# Designing a minibinder for a Xylariales AA1-like protein

The target is an AA1-like domain-containing protein from the fungal order Xylariales. Its site comprises several strands and their neighbouring loops.

Target sequence: MFFKLLTLAAATTAATIPRDALVPSAEYIWQVTSWQAGLSHGNPEAPITAWYAFSISAAEFGDNSSHIPAFAARCTGDADGRPLSSNLSSCSFETTGSASESIVSARVLPNDEFSQAHIAVYYVLHSDDETKTTRNFTVTIVEDWARERPPHNFTVKPDEVEI

Starting binder, 83 residues: MFEDFYYYPEFDGENFYSFLNEEEKEELEKLLEKFLEDGNFEEILEEFYEFLKKLGLEGLSKKVITNMFYDLFYYWLKKKEQQ

Co-folded model of the target and the binder:
Amino acid sequence: MFFKLLTLAAATTAATIPRDALVPSAEYIWQVTSWQAGLSHGNPEAPITAWYAFSISAAEFGDNSSHIPAFAARCTGDADGRPLSSNLSSCSFETTGSASESIVSARVLPNDEFSQAHIAVYYVLHSDDETKTTRNFTVTIVEDWARERPPHNFTVKPDEVEI
Amino acid sequence: MFEDFYYYPEFDGENFYSFLNEEEKEELEKLLEKFLEDGNFEEILEEFYEFLKKLGLEGLSKKVITNMFYDLFYYWLKKKEQQ
Repeated sequence: MFFKLLTLAAATTAATIPRDALVPSAEYIWQVTSWQAGLSHGNPEAPITAWYAFSISAAEFGDNSSHIPAFAARCTGDADGRPLSSNLSSCSFETTGSASESIVSARVLPNDEFSQAHIAVYYVLHSDDETKTTRNFTVTIVEDWARERPPHNFTVKPDEVEI
Repeated sequence: MFEDFYYYPEFDGENFYSFLNEEEKEELEKLLEKFLEDGNFEEILEEFYEFLKKLGLEGLSKKVITNMFYDLFYYWLKKKEQQ
């Protein structure tokens, strides 16, 4: 078991443009927007809790042989315990991405670094083609607990994993 | 040393306030004043939950919401003392 220090390569987002064929060299990346996450203590005797709320999305990617549809989802949740962690929580799709059987979910991973959130996001994609395959994508977002002013937006690069 | 018994509510409360526009701040402050004067915590917490929904923060547990409210309350009290 190991944990990642930082999962995102900077600067892959600067793609600007229109039908001018951005498609050829693009990497599969996810956009995180309106990121909010924080710790909450309340009173001296209360256990520390944490919360998060963000939107996450991806543009359509790939070709006919390995197509990944676009998605947009809103992820909210909370955590507690020592170390702070949570069970998996389903995210809600925000756009018309259709009522596919695909699922986006998130959870707070336990870690020893108190100042940063480690939030795993999972996208389970069920293909509708004749193979009926399932593909799994994941990323761990590492960000300070609510130290940035909103809006806080960034990109992350998911890994495709086998289950 | 803010991991130990140091008082995180101010830091987290200030951070949350920075997300709010003036109308949202006024609405929140009315709720904080109401709590200070009245103290009906269950009613206050329900109103705070509805406030959070307007901000896109629905679905948080009562435990978290309670902690968030107290963070904001302590930050607000400290701000009032310094004015």

All structures here are predicted, and each verdict on binding is computed from them rather than measured. Each step mutates the parent, meaning the best design so far.

## Helix 1 and the binder's loop

Problem: Binder N15 hydrogen-bonds to the backbone of target A146. What does N15D do?

Solution: It is predicted to impair binding, so the parent stays. The pose shifts, and D15 forms a salt bridge with target R147, apparently a poor trade for the original arrangement.

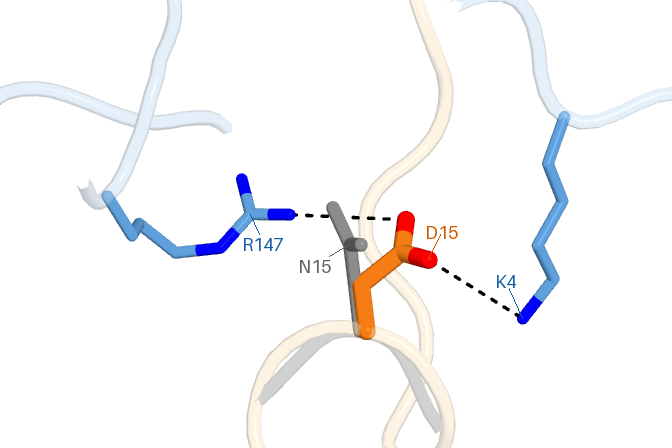
N15D near target K4 and R147, with the parent overlaid on the new pose, the old side chain gray, the new orange and target residues blue. Only one of the repeated predictions is pictured each time, with dashes for its possible hydrogen bonds; the text counts only contacts that most of the models share.

Problem: Binder F19 rests against target R149. How does F19W fare?

Solution: Predicted binding is about unchanged, and F19 stays. W19 touches target Q36, E148 and R149, and its backbone hydrogen-bonds to R149. Added contacts need not bring a gain.

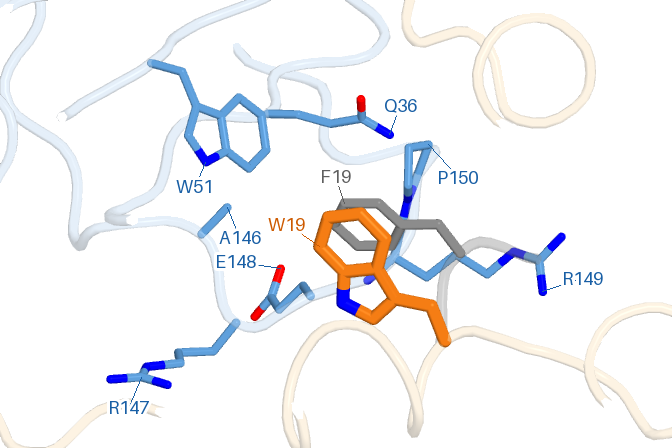
F19W among target Q36, W51, E148 and R149.

Problem: In the binder's loop, the E58 backbone hydrogen-bonds to target T76. What follows from E58S?

Solution: The predicted effect is negative, and the mutation is dropped. S58 only grazes T76, suggesting that a side chain can influence a bond made by its backbone.

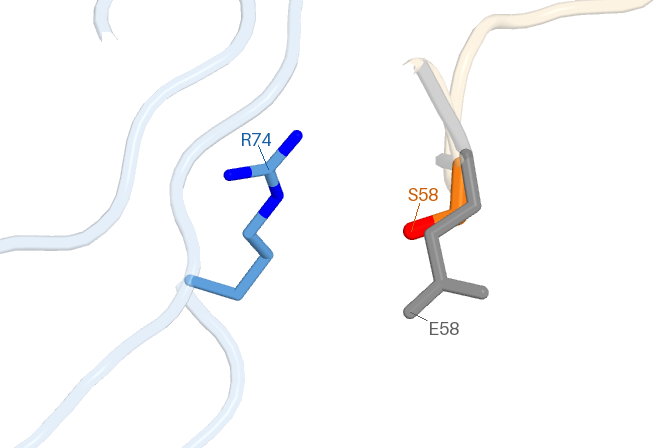
E58S near target R74, with the parent overlaid on the new pose.

## Helix 4 and its surroundings

Problem: Binder D71 hydrogen-bonds to target S40 and the backbone of H41 and G42. What happens with D71N?

Solution: It is predicted to diminish binding and is discarded. No reliable pose emerges. Since asparagine is similar in size, the negative charge probably matters, perhaps for engaging backbone NH groups.

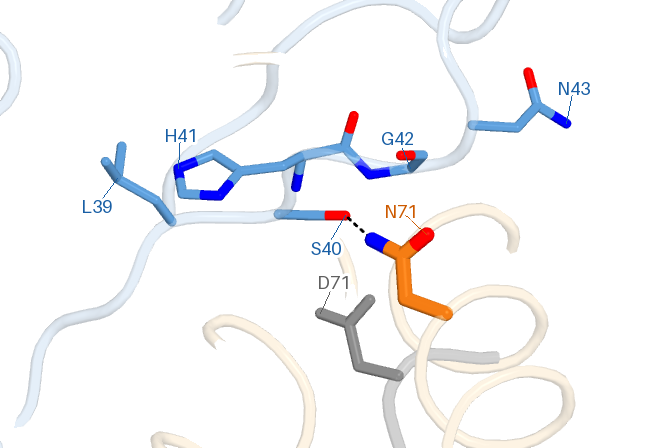
D71N beside target S40, H41 and G42.

Problem: Binder L60 touches target W51, while binder N67 lies against target S40, H41 and G42 and hydrogen-bonds to T49 and the P47 backbone. What do L60N and N67S do together?

Solution: The predicted effect is strongly negative, and neither is kept. The binder's placement becomes uncertain. Lost hydrophobic contact or shorter reach could be responsible, but the pair cannot separate them.

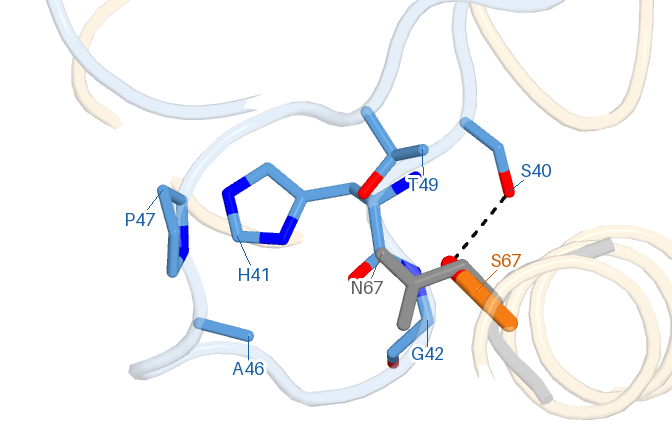
N67S near target S40, P47 and T49.

Problem: Binder V64 sits against target W51 and D78. What comes of V64Q?

Solution: It is predicted to impair binding severely, so V64 stays. With no dependable pose, one can only infer that the longer glutamine fits this space poorly.

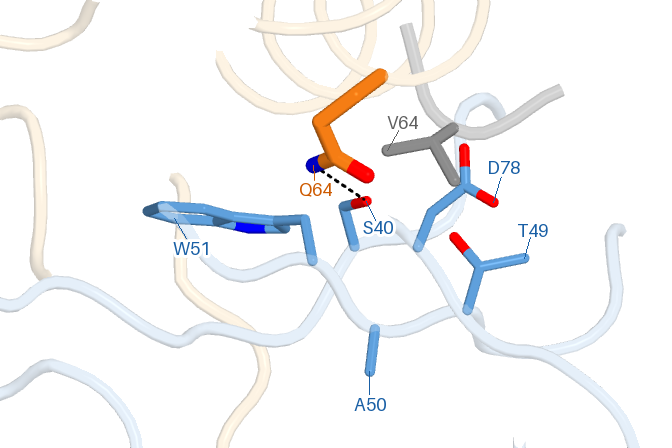
V64Q near target T49, W51 and D78.

Problem: Binder N15 bonds to the target backbone at A146, and binder D71 does so at H41 and G42. What about N15P with D71P?

Solution: The pair is predicted to diminish binding greatly and is dropped. The pose is unresolved. Proline cannot make these side-chain bonds and may distort either helix, though neither mutation can be singled out.

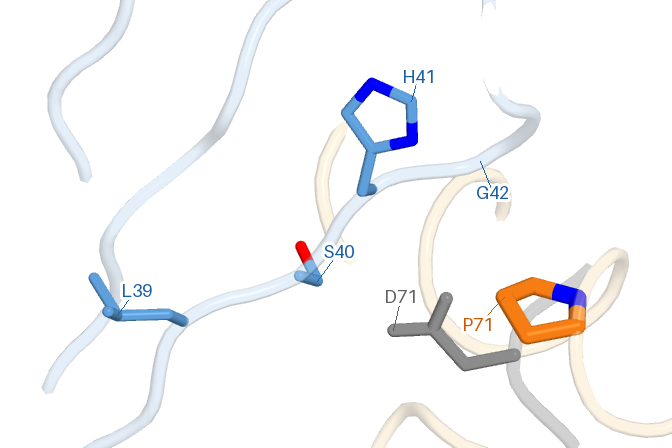
D71P beside target S40, H41 and G42.

Problem: Binder N67 hydrogen-bonds to target T49 and the P47 backbone. How does N67Y compare?

Solution: The predicted effect is roughly neutral, and the parent stands. In a shifted pose, Y67 contacts target S40, H41, G42, A46 and T49. The ring's packing may offset the lost hydrogen bonds.

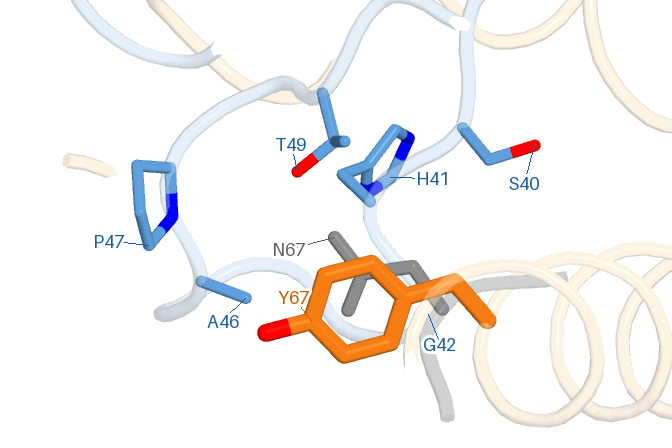
N67Y among target S40, H41, G42, A46 and T49.

Problem: Binder S18 has no consistent target contact, whereas binder D71 engages target S40, H41 and G42. What results from S18Y plus D71Q?

Solution: Together they are predicted to impair binding, and both are discarded. No trustworthy pose results. Losing the charge at 71 is a plausible cause, but S18Y may contribute.

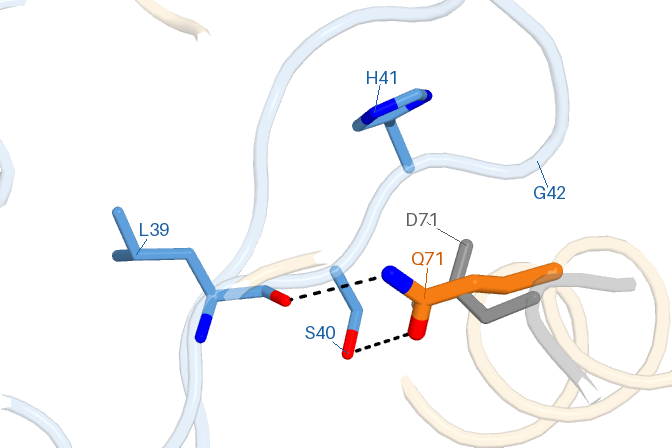
D71Q beside target L39, S40, H41 and G42.

## Around target D78 and S40

Problem: Binder S61, in the loop, hydrogen-bonds to target D78. What does S61K do?

Solution: It is predicted to boost binding greatly and joins the parent. K61 lies against D78, forming a salt bridge and a hydrogen bond from its own backbone. Positive charge likely suits the acidic patch of target D78 and D80. Elsewhere, binder F19 moves from target R149 to W51, and binder N15 bonds to the backbone of target A37.

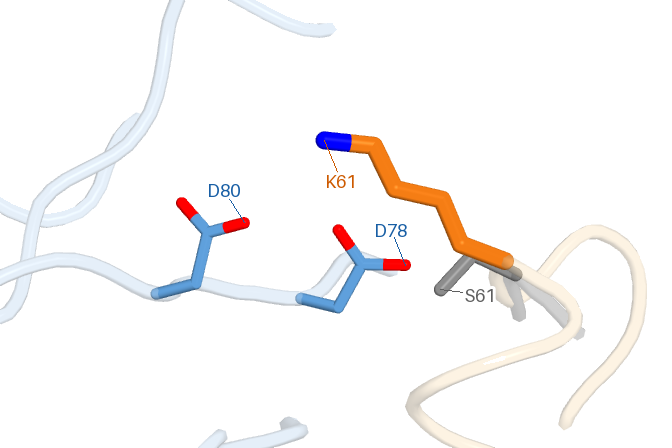
S61K beside target D78 and D80.

Problem: Binder L60 now rests on target G77 and D78. How does L60R fare?

Solution: The predicted effect is negative, so L60 stays. The pose shifts, and R60 touches target W51 and G77 and forms a salt bridge with D78, while binder K61 loses its own. The adjacent positive residues may compete for one partner.

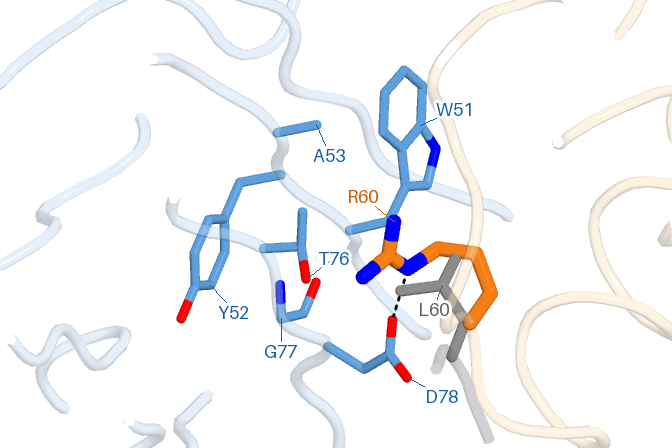
L60R near target W51, G77 and D78.

Problem: Binder D71 touches target S40 and bonds to the backbone of H41 and G42. What follows from D71H?

Solution: It is predicted to diminish binding sharply and is rejected. The binder cannot be placed with confidence. A bulky ring without negative charge is presumably a poor substitute for the compact carboxylate.

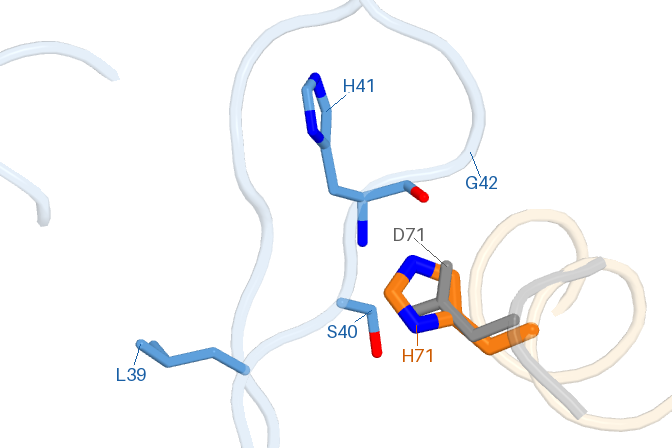
D71H beside target S40, H41 and G42.

Problem: Binder V64 now contacts target T49 and D78. What happens with V64T?

Solution: The predicted effect is positive, and T64 is carried forward. It keeps both contacts and adds a hydrogen bond to D78, although binder K61 loses its salt bridge there. Unlike glutamine, threonine offers a polar group within valine's shape, which probably explains the difference.

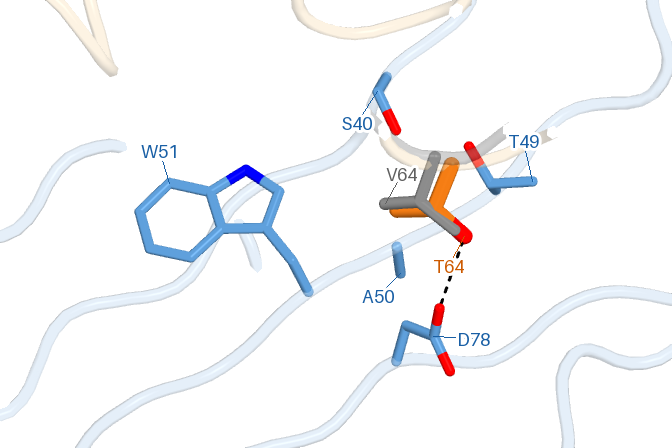
V64T near target T49, W51 and D78.

## Around target H41 and W51

Problem: Binder F5, in helix 1, lies against target I48 and F114. What does F5E do?

Solution: Predicted binding hardly changes, and F5 stays. E5 just brushes target H41, while binder Y6 takes up contact with target F114, possibly compensating.

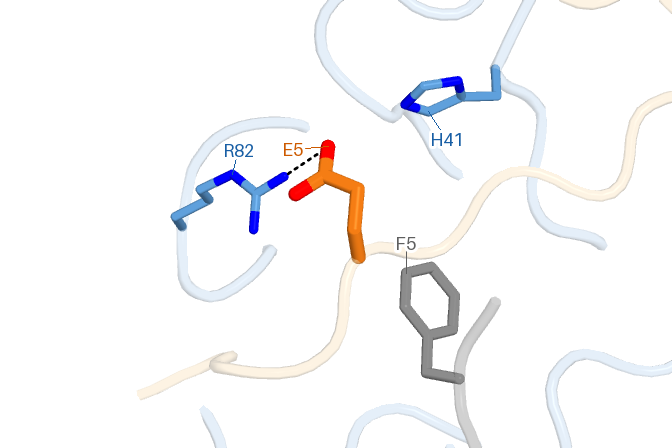
F5E near target H41 and R82, with the parent overlaid on the new pose.

Problem: Binder N67 hydrogen-bonds to target T49 and the backbone of S40 and P47. What comes of N67D?

Solution: The predicted effect is strongly negative, so N67 remains. D67 still touches target S40, H41 and G42 but loses those bonds. Tyrosine also lacks them, yet aspartate offers no ring in exchange and may bury an unpaired charge.

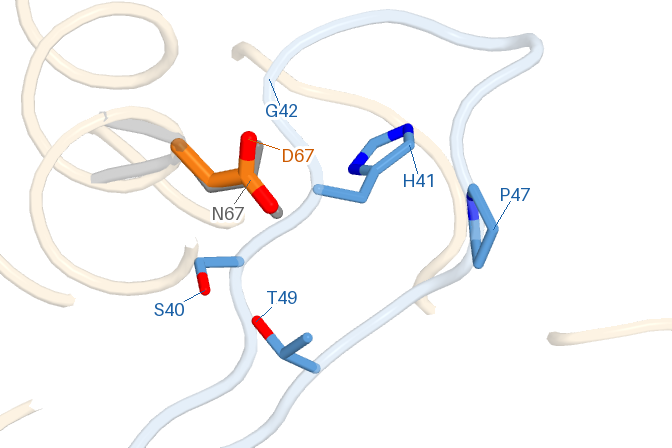
N67D near target S40, P47 and T49, with the parent overlaid on the new pose.

Problem: Binder F16 leans on target W51. How does F16V compare?

Solution: The predicted effect is about neutral, and the parent is retained. V16 still reaches W51, so a smaller hydrophobic side chain seems sufficient.

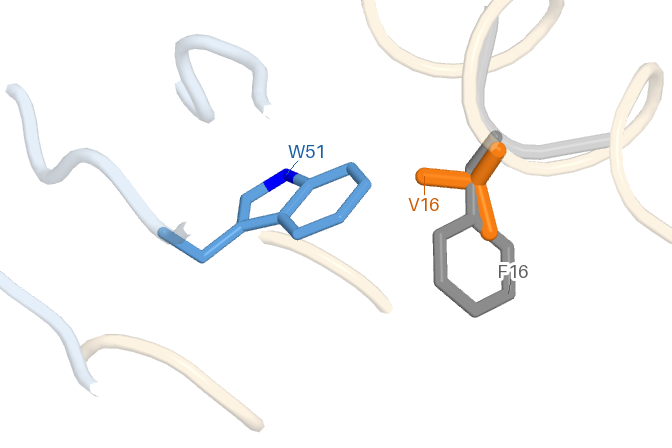
F16V beside target W51.

Problem: In this parent, neither P9 nor F11 of the binder holds a lasting target contact. What do P9S and F11I do together?

Solution: They are predicted to improve binding, and both are kept. S9 hydrogen-bonds to the backbone of target G42, while I11 has no regular partner. Binder F5 and Y6 settle against target P44. Removing proline may let helix 1 adjust, but neither mutation earns the credit alone.

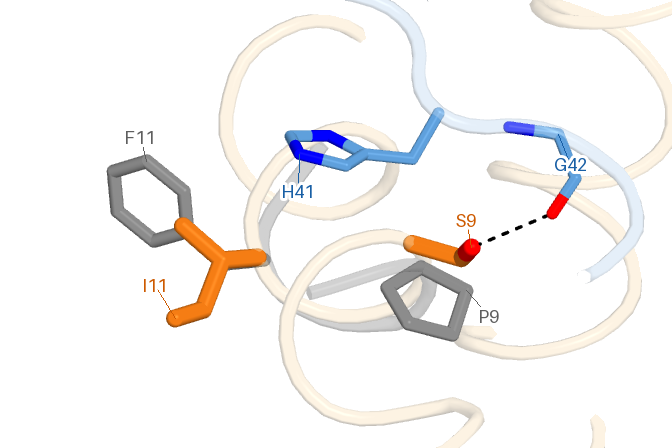
P9S and F11I with target H41 and G42.

## The whole interface

The best design carries P9S, F11I, S61K and V64T, and is predicted to bind far better than the start, with a confidently modelled interface.

Final binder: MFEDFYYYSEIDGENFYSFLNEEEKEELEKLLEKFLEDGNFEEILEEFYEFLKKLGLEGLKKKTITNMFYDLFYYWLKKKEQQ

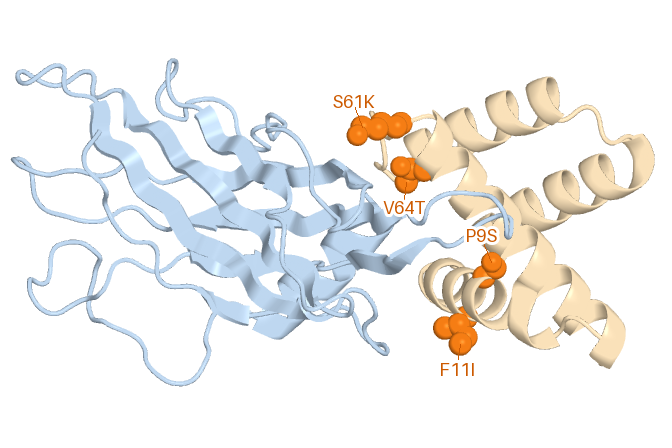
The final complex, with the target pale blue, the binder pale orange and side chains that differ from the start as orange spheres.

The predictions favor a binder whose helix 4 hydrogen-bonds along target S40 to G42. Binder position 71 prefers aspartate, as every design replacing it fares worse. Position 67 suits asparagine and tolerates tyrosine. Facing target D78 and D80, the favored binder residues are lysine at 61 and a compact threonine at 64, with leucine retained at 60.

In helix 1, serine at 9 with isoleucine at 11 is favored as a pair, and asparagine is preferred to aspartate at 15. Binder positions 16 and 19 cover target W51 and each tolerate another hydrophobic side chain. The predictions argue against aspartate at 67, glutamine at 64, arginine at 60, serine at 58 and the pair of prolines at 15 and 71.